# Nanobody swaps against a UPF0033 domain-containing protein

Target, from unclassified Pelagibacteraceae: MKKKEIKHLDTKGYECPIPVLKTKKYIKNLEKNSIIHIESDDKLSEYDFKNFCNENNYNLLSVNKINNIIHIKIKI

Starting nanobody: QLQLVESGGGLVQAGGSMRLSCAASGTSIGPYAGWHRQAPGKQRELVAKIFLGNIYYDDSVKGRFTISRDNTKNTVYLQMNSLKVEDTAVYYCAALESEDSEGPYWGQGTQVTVSS

Computed backbone of the complex, before any changes:
């Protein structure tokens, strides 16, 4: 069985638009179908990442908010 | 470096209109431009933004405010209609010149005061 590796990107401490821009840069060197877990404490991150995924046809797998940290998983 | 200067603020009666301008210099505005405001005793809050072609408005200003940009003038605007006393704040412009920037550049702010 092929082991999937989830890539992690911590964007806590950054406000809009920086979390999405850091993610966009991080993705440039990743293979298609990679799964990325992003952490953000910017309260617009759910909105921004939904739009980012829609415009790039990425799959928004989940958005979970835990203790003011937003955990976003996307499949590119 | 990107430098931002807001203008157009002042005193206006409730129900009135006002247009803020944010002139950028040094380099061109890139993927992000936004307007924030800070009322006395409150934290700064996002009012409107243009990010990668998508426009967002805070619920408190939807239908009353319009953000736009004119790339030929390197300027971002905030058209504010149907102004309310609670819109009273210092309004700040924020923008980025590129996707590689570490954070937005900010203007000095312009005061908007809405009287009843």
């Amino acid at each position: 069985m092929k082991k999937k590796e989830i890539k992690h990107l911590d964007t806590k401490g950054y406000e809009c638009p920086i979390p999405v821009l850091k993610t966009k840069k991080y993705i440039k060197n990743l293979e298609k179908n990679s799964i990325i877990h992003i952490e953000s404490d910017d309260k617009l991150s759910e909105y921004d990442f939904k739009n980012f995924c829609n415009e790039n046809n990425y799959n928004l797998l989940s958005v979970n908010k835990i203790n003011n940290i937003i955990h976003i998983k996307i499949k590119i | 470096q990107l430098q931002l200067v807001e203008s157009g603020g002042g005193l206006v009666q409730a129900g009135g209109s006002m247009r803020l301008s944010c002139a950028a210099s040094g380099t061109s505005i890139g993927p992000y431009a936004g307007w924030h405001r800070q009322a006395p005793g409150k934290q700064r809050e996002l009012v409107a933004k243009i990010f990668l072609g998508n426009i967002y408005y805070d619920d408190s200003v939807k239908g009353r405010f319009t953000i736009s940009r004119d790339n030929t003038k390197n300027t971002v605007y905030l058209q504010m209609n149907s102004l309310k006393v609670e819109d009273t704040a210092v309004y700040y412009c924020a923008a980025l010149e590129s996707e590689d920037s570490e954070g937005p550049y900010w203007g000095q702010g312009t005061q908007v005061t809405v009287s009843s």

The site combined the target's Y14–P17 loop with neighbouring helices. Target residues P17, I18, V20 and L21 formed a hydrophobic patch bordered by K22, K24 and K25, while L44, Y47, D48, N51 and E55 offered a mixed nonpolar and polar surface. The starting nanobody reached the site through all three CDRs. Numbering is sequential along each chain and follows no antibody scheme. All structures and binding effects here, however believable, were computed rather than measured.

1. L96->M/E99->M had an essentially neutral predicted effect, and the starting design stayed. In CDR3, M96 kept the contact with target P17 and added L21. M99 still lay against target L21 and K24 but could not form glutamate's salt bridge. Binder D100 picked up a bridge to K24, which may have compensated.

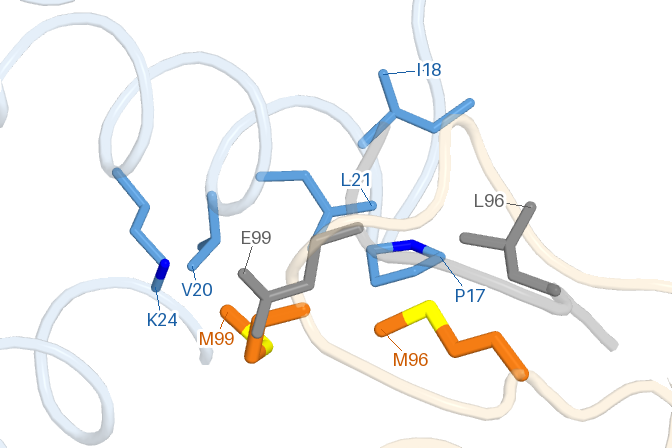
L96->M/E99->M near target P17, L21 and K24, with old side chains gray, new ones orange and target residues blue. The close-ups each come from a single predicted structure, whose polar contacts are dashed; the text counts only contacts that most of the models share.

2. K49->P/S101->M had a strongly negative predicted effect and was dropped. Binder K49, in CDR2, had rested on target C16 and paired with D48, whereas binder S101 had only grazed target I18. The mutant could not be placed reliably. Proline removes the charge and may distort the strand, though the two swaps were not separated.

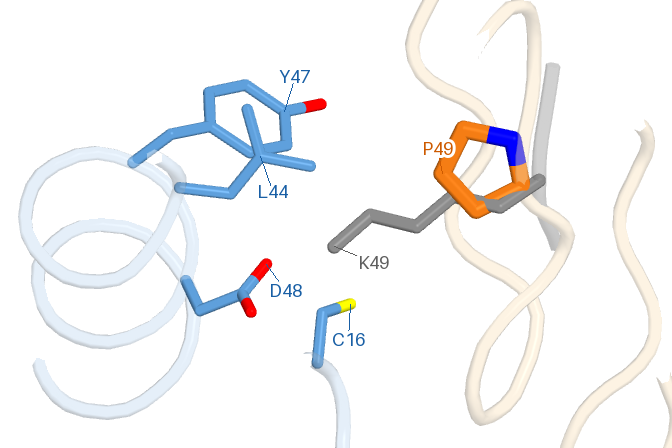
K49->P beside target C16, L44, Y47 and D48.

3. For F51->G/I55->T, the predicted effect was strongly negative, with no dependable binding mode. The ring of binder F51 had covered target P17, V20, L21 and D48, and glycine leaves nothing to fill that space. Binder I55 had hydrogen-bonded to target Y47 through its backbone, which threonine could also do, so the missing ring seemed the likelier cause.

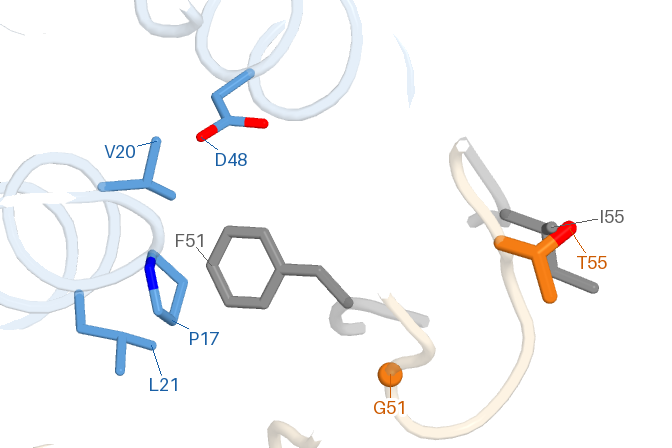
F51->G/I55->T with target P17, V20, L21 and D48.

4. Y32->W/F51->N produced a large negative predicted effect and left the complex uncertain. Binder Y32, in CDR1, had sat against target C16 and P17, sharing the proline with binder F51. Tryptophan may have crowded that spot, and a small polar asparagine probably suited the hydrophobic patch poorly.

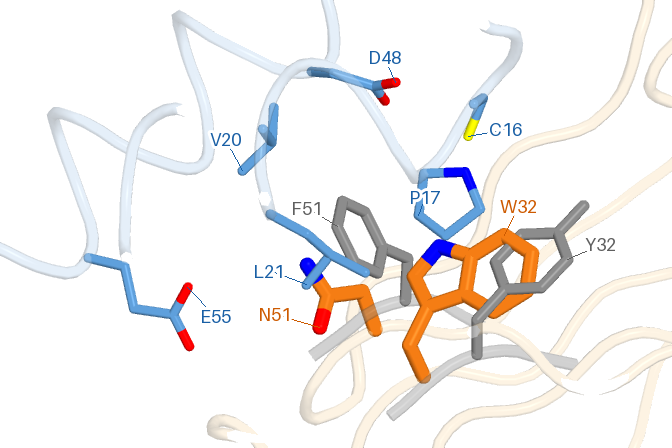
Y32->W/F51->N around target C16, P17, V20 and L21.

5. With Y32->L/L96->Y, the predicted effect was again strongly negative, so the start remained the best design so far. Both original residues had touched target P17, and no trustworthy pose emerged without them. Removing one ring and adding another may have spoiled the fit around the proline.

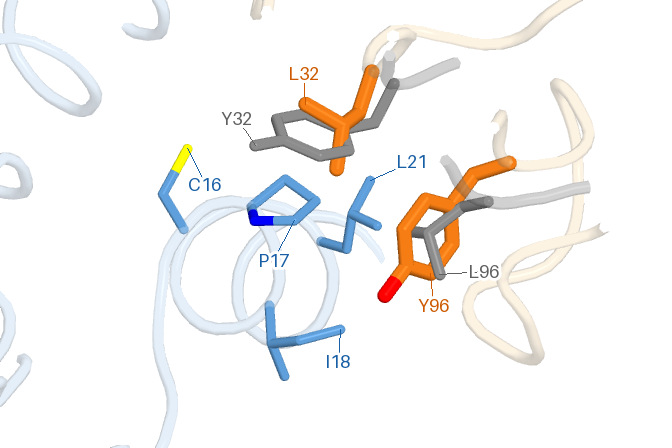
Y32->L/L96->Y near target C16, P17, I18 and L21.

6. Y56->W/L96->I had a positive predicted effect, and both swaps were carried forward. W56, in CDR2, met target L44 and Y47 as tyrosine had, and I96 stayed on target P17. The unchanged contacts did not explain the gain, although the larger indole might bury more nonpolar surface.

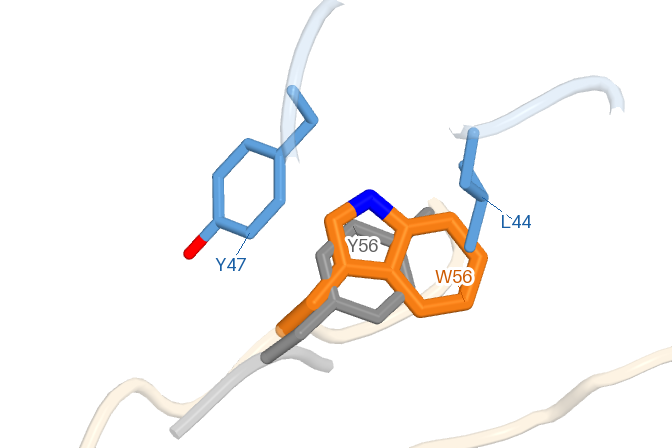
Y56->W beside target L44 and Y47.

7. The predicted effect of L52->F/P104->H was positive, making this the best design so far. Binder L52 had only brushed target E55, whereas F52 lay against the hydrophobic L21. In CDR3, P104 had made no lasting contact, but H104 leaned on target E15 and hydrogen-bonded to the C16 backbone, which proline cannot do. Binder E102 also gained a hydrogen bond to target Y14 and a salt bridge to K22, and binder D100 paired with target K25, while binder F51 lost contact with target D48. Either swap could have contributed.

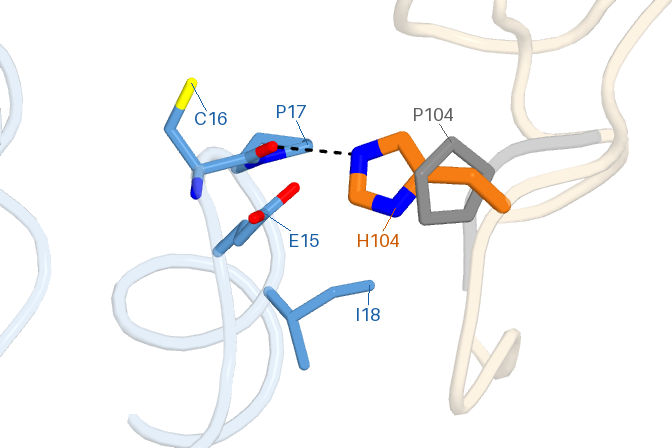
P104->H alongside target E15, C16, P17 and I18.

8. F51->Q/F52->V gave a negative predicted effect and was not kept. Binder F51 had covered target P17, V20 and L21, with F52 also on L21. Q51 merely skimmed P17 and D48, and V52 scarcely reached E55. The loss of aromatic cover over the hydrophobic patch was a plausible cause.

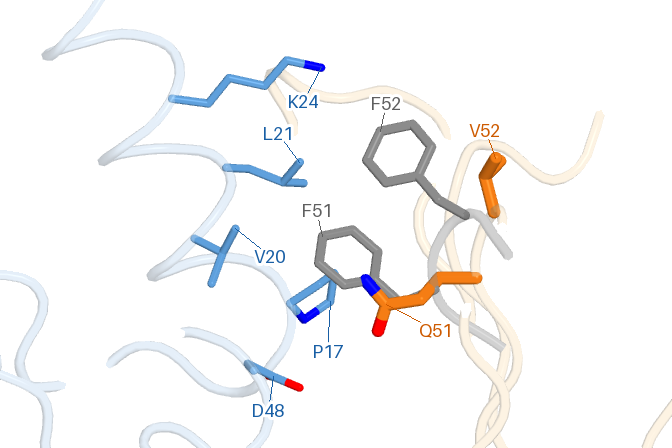
F51->Q/F52->V with target P17, V20, L21 and D48.

9. N54->H/H104->I made little predicted difference, and the best design so far stood. H54, in CDR2, preserved asparagine's contact with target N51 and its hydrogen bond to E55. I104 traded target E15 and the C16 hydrogen bond for nonpolar contact with P17. That packing, with binder F51 back on target D48, may have offset the polar contacts lost, which included those to target Y14 and K25.

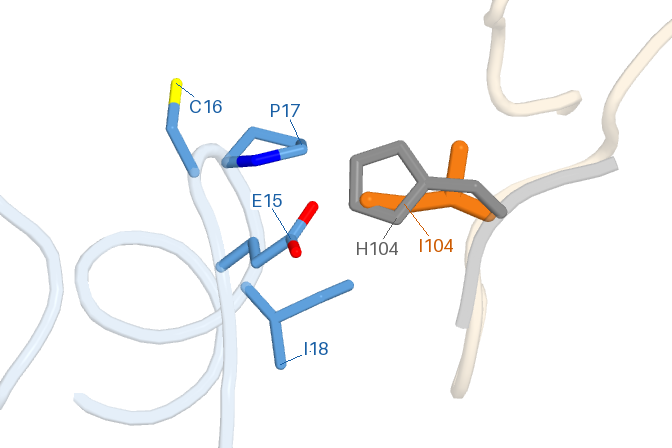
H104->I beside target E15, C16, P17 and I18.

10. For N54->T/I55->W, the predicted effect was negative, and neither swap was retained. T54 still touched target N51 but lacked the hydrogen bond to E55, perhaps because threonine has a shorter reach. W55 kept the backbone hydrogen bond to target Y47, and its added bulk brought no new contact.

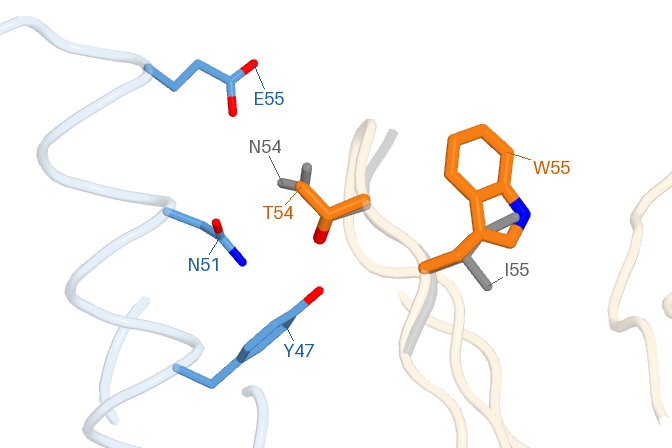
N54->T/I55->W near target Y47, N51 and E55.

11. G103->A/H104->F had a negative predicted effect and was set aside. A103 lost glycine's faint contact with target I18, and F104 moved onto target P17, giving up E15 and the C16 hydrogen bond. Elsewhere, CDR3 gained some contacts but lost its salt bridge to target K25, its hydrogen bond to Y14 and the packing of binder E99 on L21. Mutant 9 had tolerated similar losses, so the bulkier ring or reduced flexibility at position 103 may have mattered.

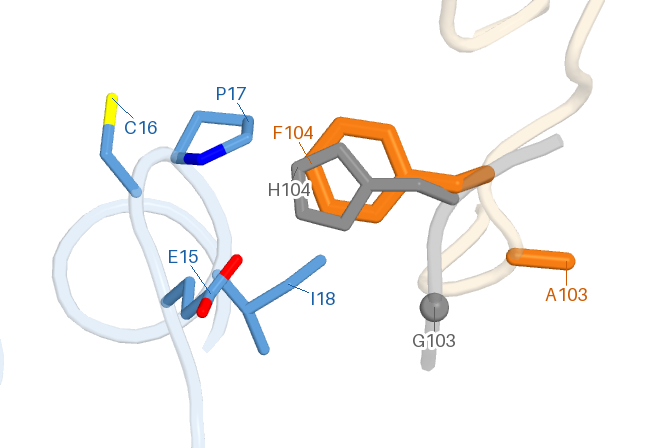
G103->A/H104->F with target E15, C16, P17 and I18.

12. I96->L/G103->E had a positive predicted effect and became the best design so far. The restored L96 touched target P17 and I18 as isoleucine had, and E103, like glycine, only grazed I18. Binder H104 gained contact with I18, suggesting a small adjustment of the loop, but the swapped residues' own contacts offered no explanation.

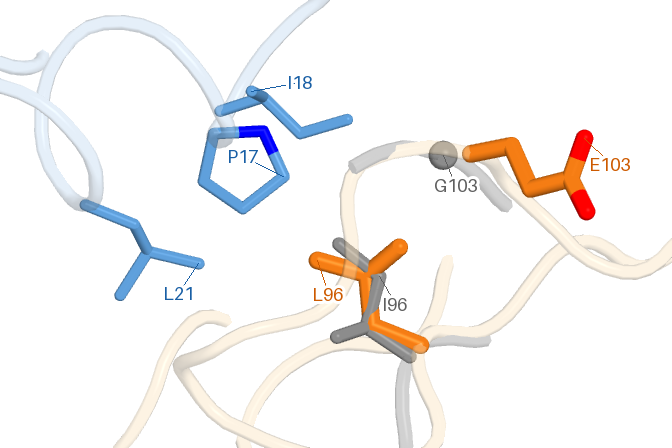
I96->L/G103->E near target P17, I18 and L21.

13. The predicted effect of F51->W/L96->Y was strongly negative, and the mutant had no reliable placement. Binder F51 and L96 had together covered target P17, I18, V20 and L21. Both replacements were larger, so overcrowding was a reasonable inference, though neither was tested alone.

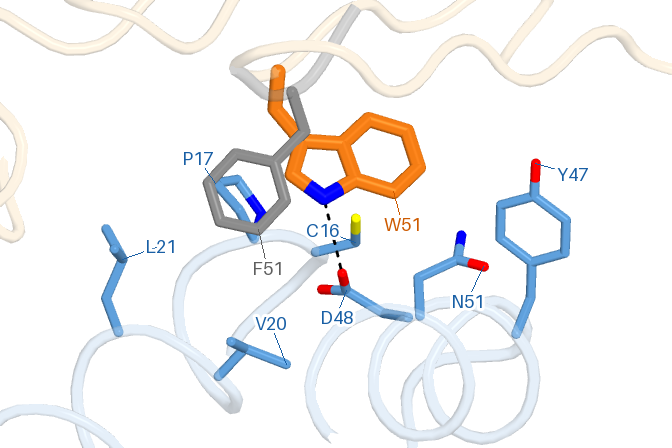
F51->W among target P17, V20, L21, Y47 and D48.

14. W56->Y/S101->G gave a negative predicted effect and was discarded. Y56 still met target L44 and Y47, and G101 remained at the edge of target I18, so the contacts showed no clear cause. A smaller ring or a looser CDR3 could have been responsible.

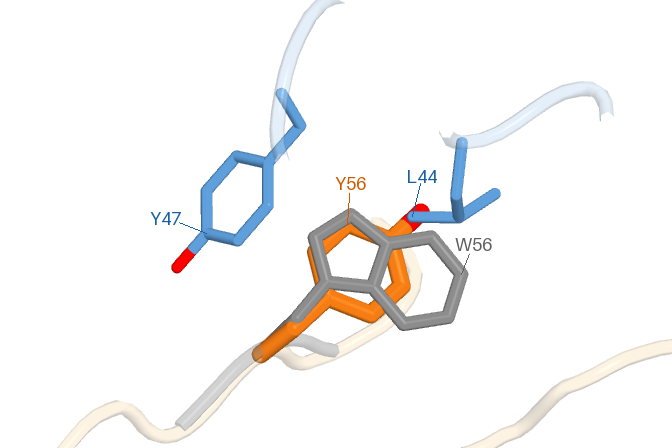
W56->Y beside target L44 and Y47.

15. With F51->P/E102->V, the predicted effect was large and negative. P51 made no stable contact with the target, and although binder F52 now lay over target P17, V20 and L21, this evidently did not make up for the losses. V102 could not maintain glutamate's salt bridge to target K22 and only brushed Y14, I18 and K22.

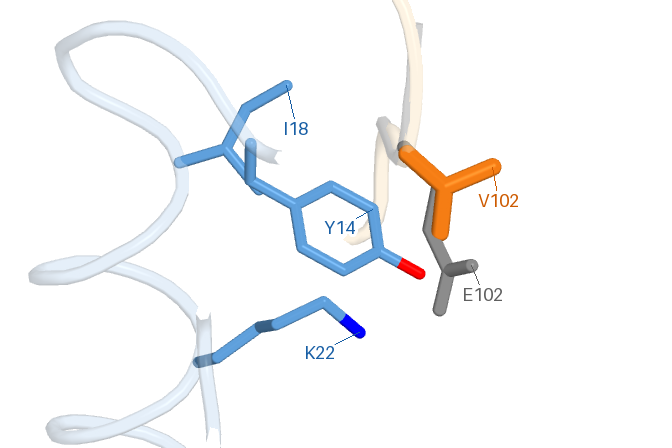
E102->V near target Y14, I18 and K22.

16. W56->Y/E99->P had a negative predicted effect, leaving the best design so far unchanged. P99 lost the salt bridge to target K24 and most of the contact with L21. Y56 kept target L44 and Y47, but binder K49 no longer touched L44. Together with mutants 6 and 14, this suggested a preference for tryptophan at position 56, although each included a second swap.

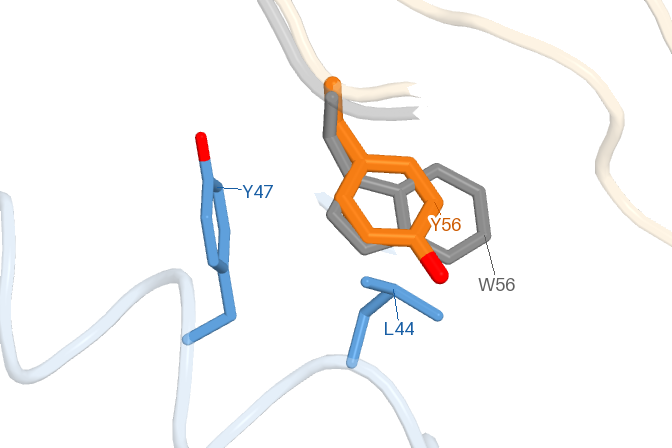
W56->Y with target L44 and Y47.

The overall best design was mutant 12, whose predicted binding was far better than that of the start. It carried L52->F/Y56->W/G103->E/P104->H, and its interface was modelled with confidence.

Final nanobody: QLQLVESGGGLVQAGGSMRLSCAASGTSIGPYAGWHRQAPGKQRELVAKIFFGNIWYDDSVKGRFTISRDNTKNTVYLQMNSLKVEDTAVYYCAALESEDSEEHYWGQGTQVTVSS

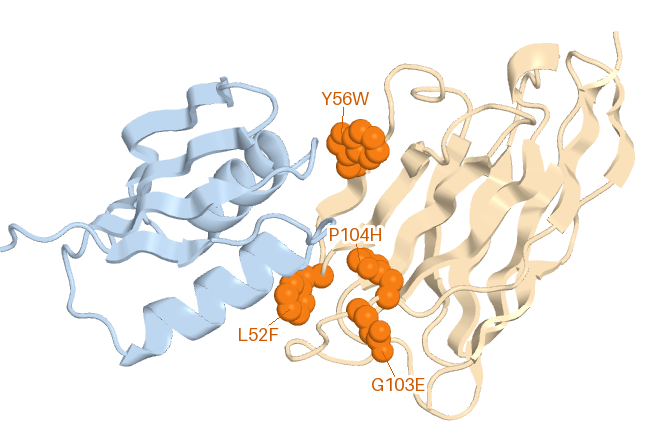
The final complex, with the target pale blue, the binder pale orange and side chains that differ from the start as orange spheres.

The predictions favored closely fitted, largely nonpolar cover over the target's C16–L21 stretch, supplied by binder Y32, F51 and an aliphatic residue at 96, along with a large aromatic at 56 against target L44 and Y47. Around this core they favored complementary polar groups: binder K49 with target D48, E102 with target K22, a hydrogen-bond donor at 54 reaching target E55, and the backbone of 55 bonded to target Y47. Binder H104 suited the target's E15–C16 loop and E99 paired with target K24, although isoleucine and methionine, respectively, were tolerated in neutral mutants. Binder F52 and E103 arrived in improved mutants but had no firm contact in the final model.

Because swaps always came in pairs, these preferences are inferences. On that basis, the predictions argued against replacing F51 with a smaller, polar or bulkier residue, disturbing Y32, placing tyrosine at 96, or putting proline at the salt-bridging positions 49 and 99.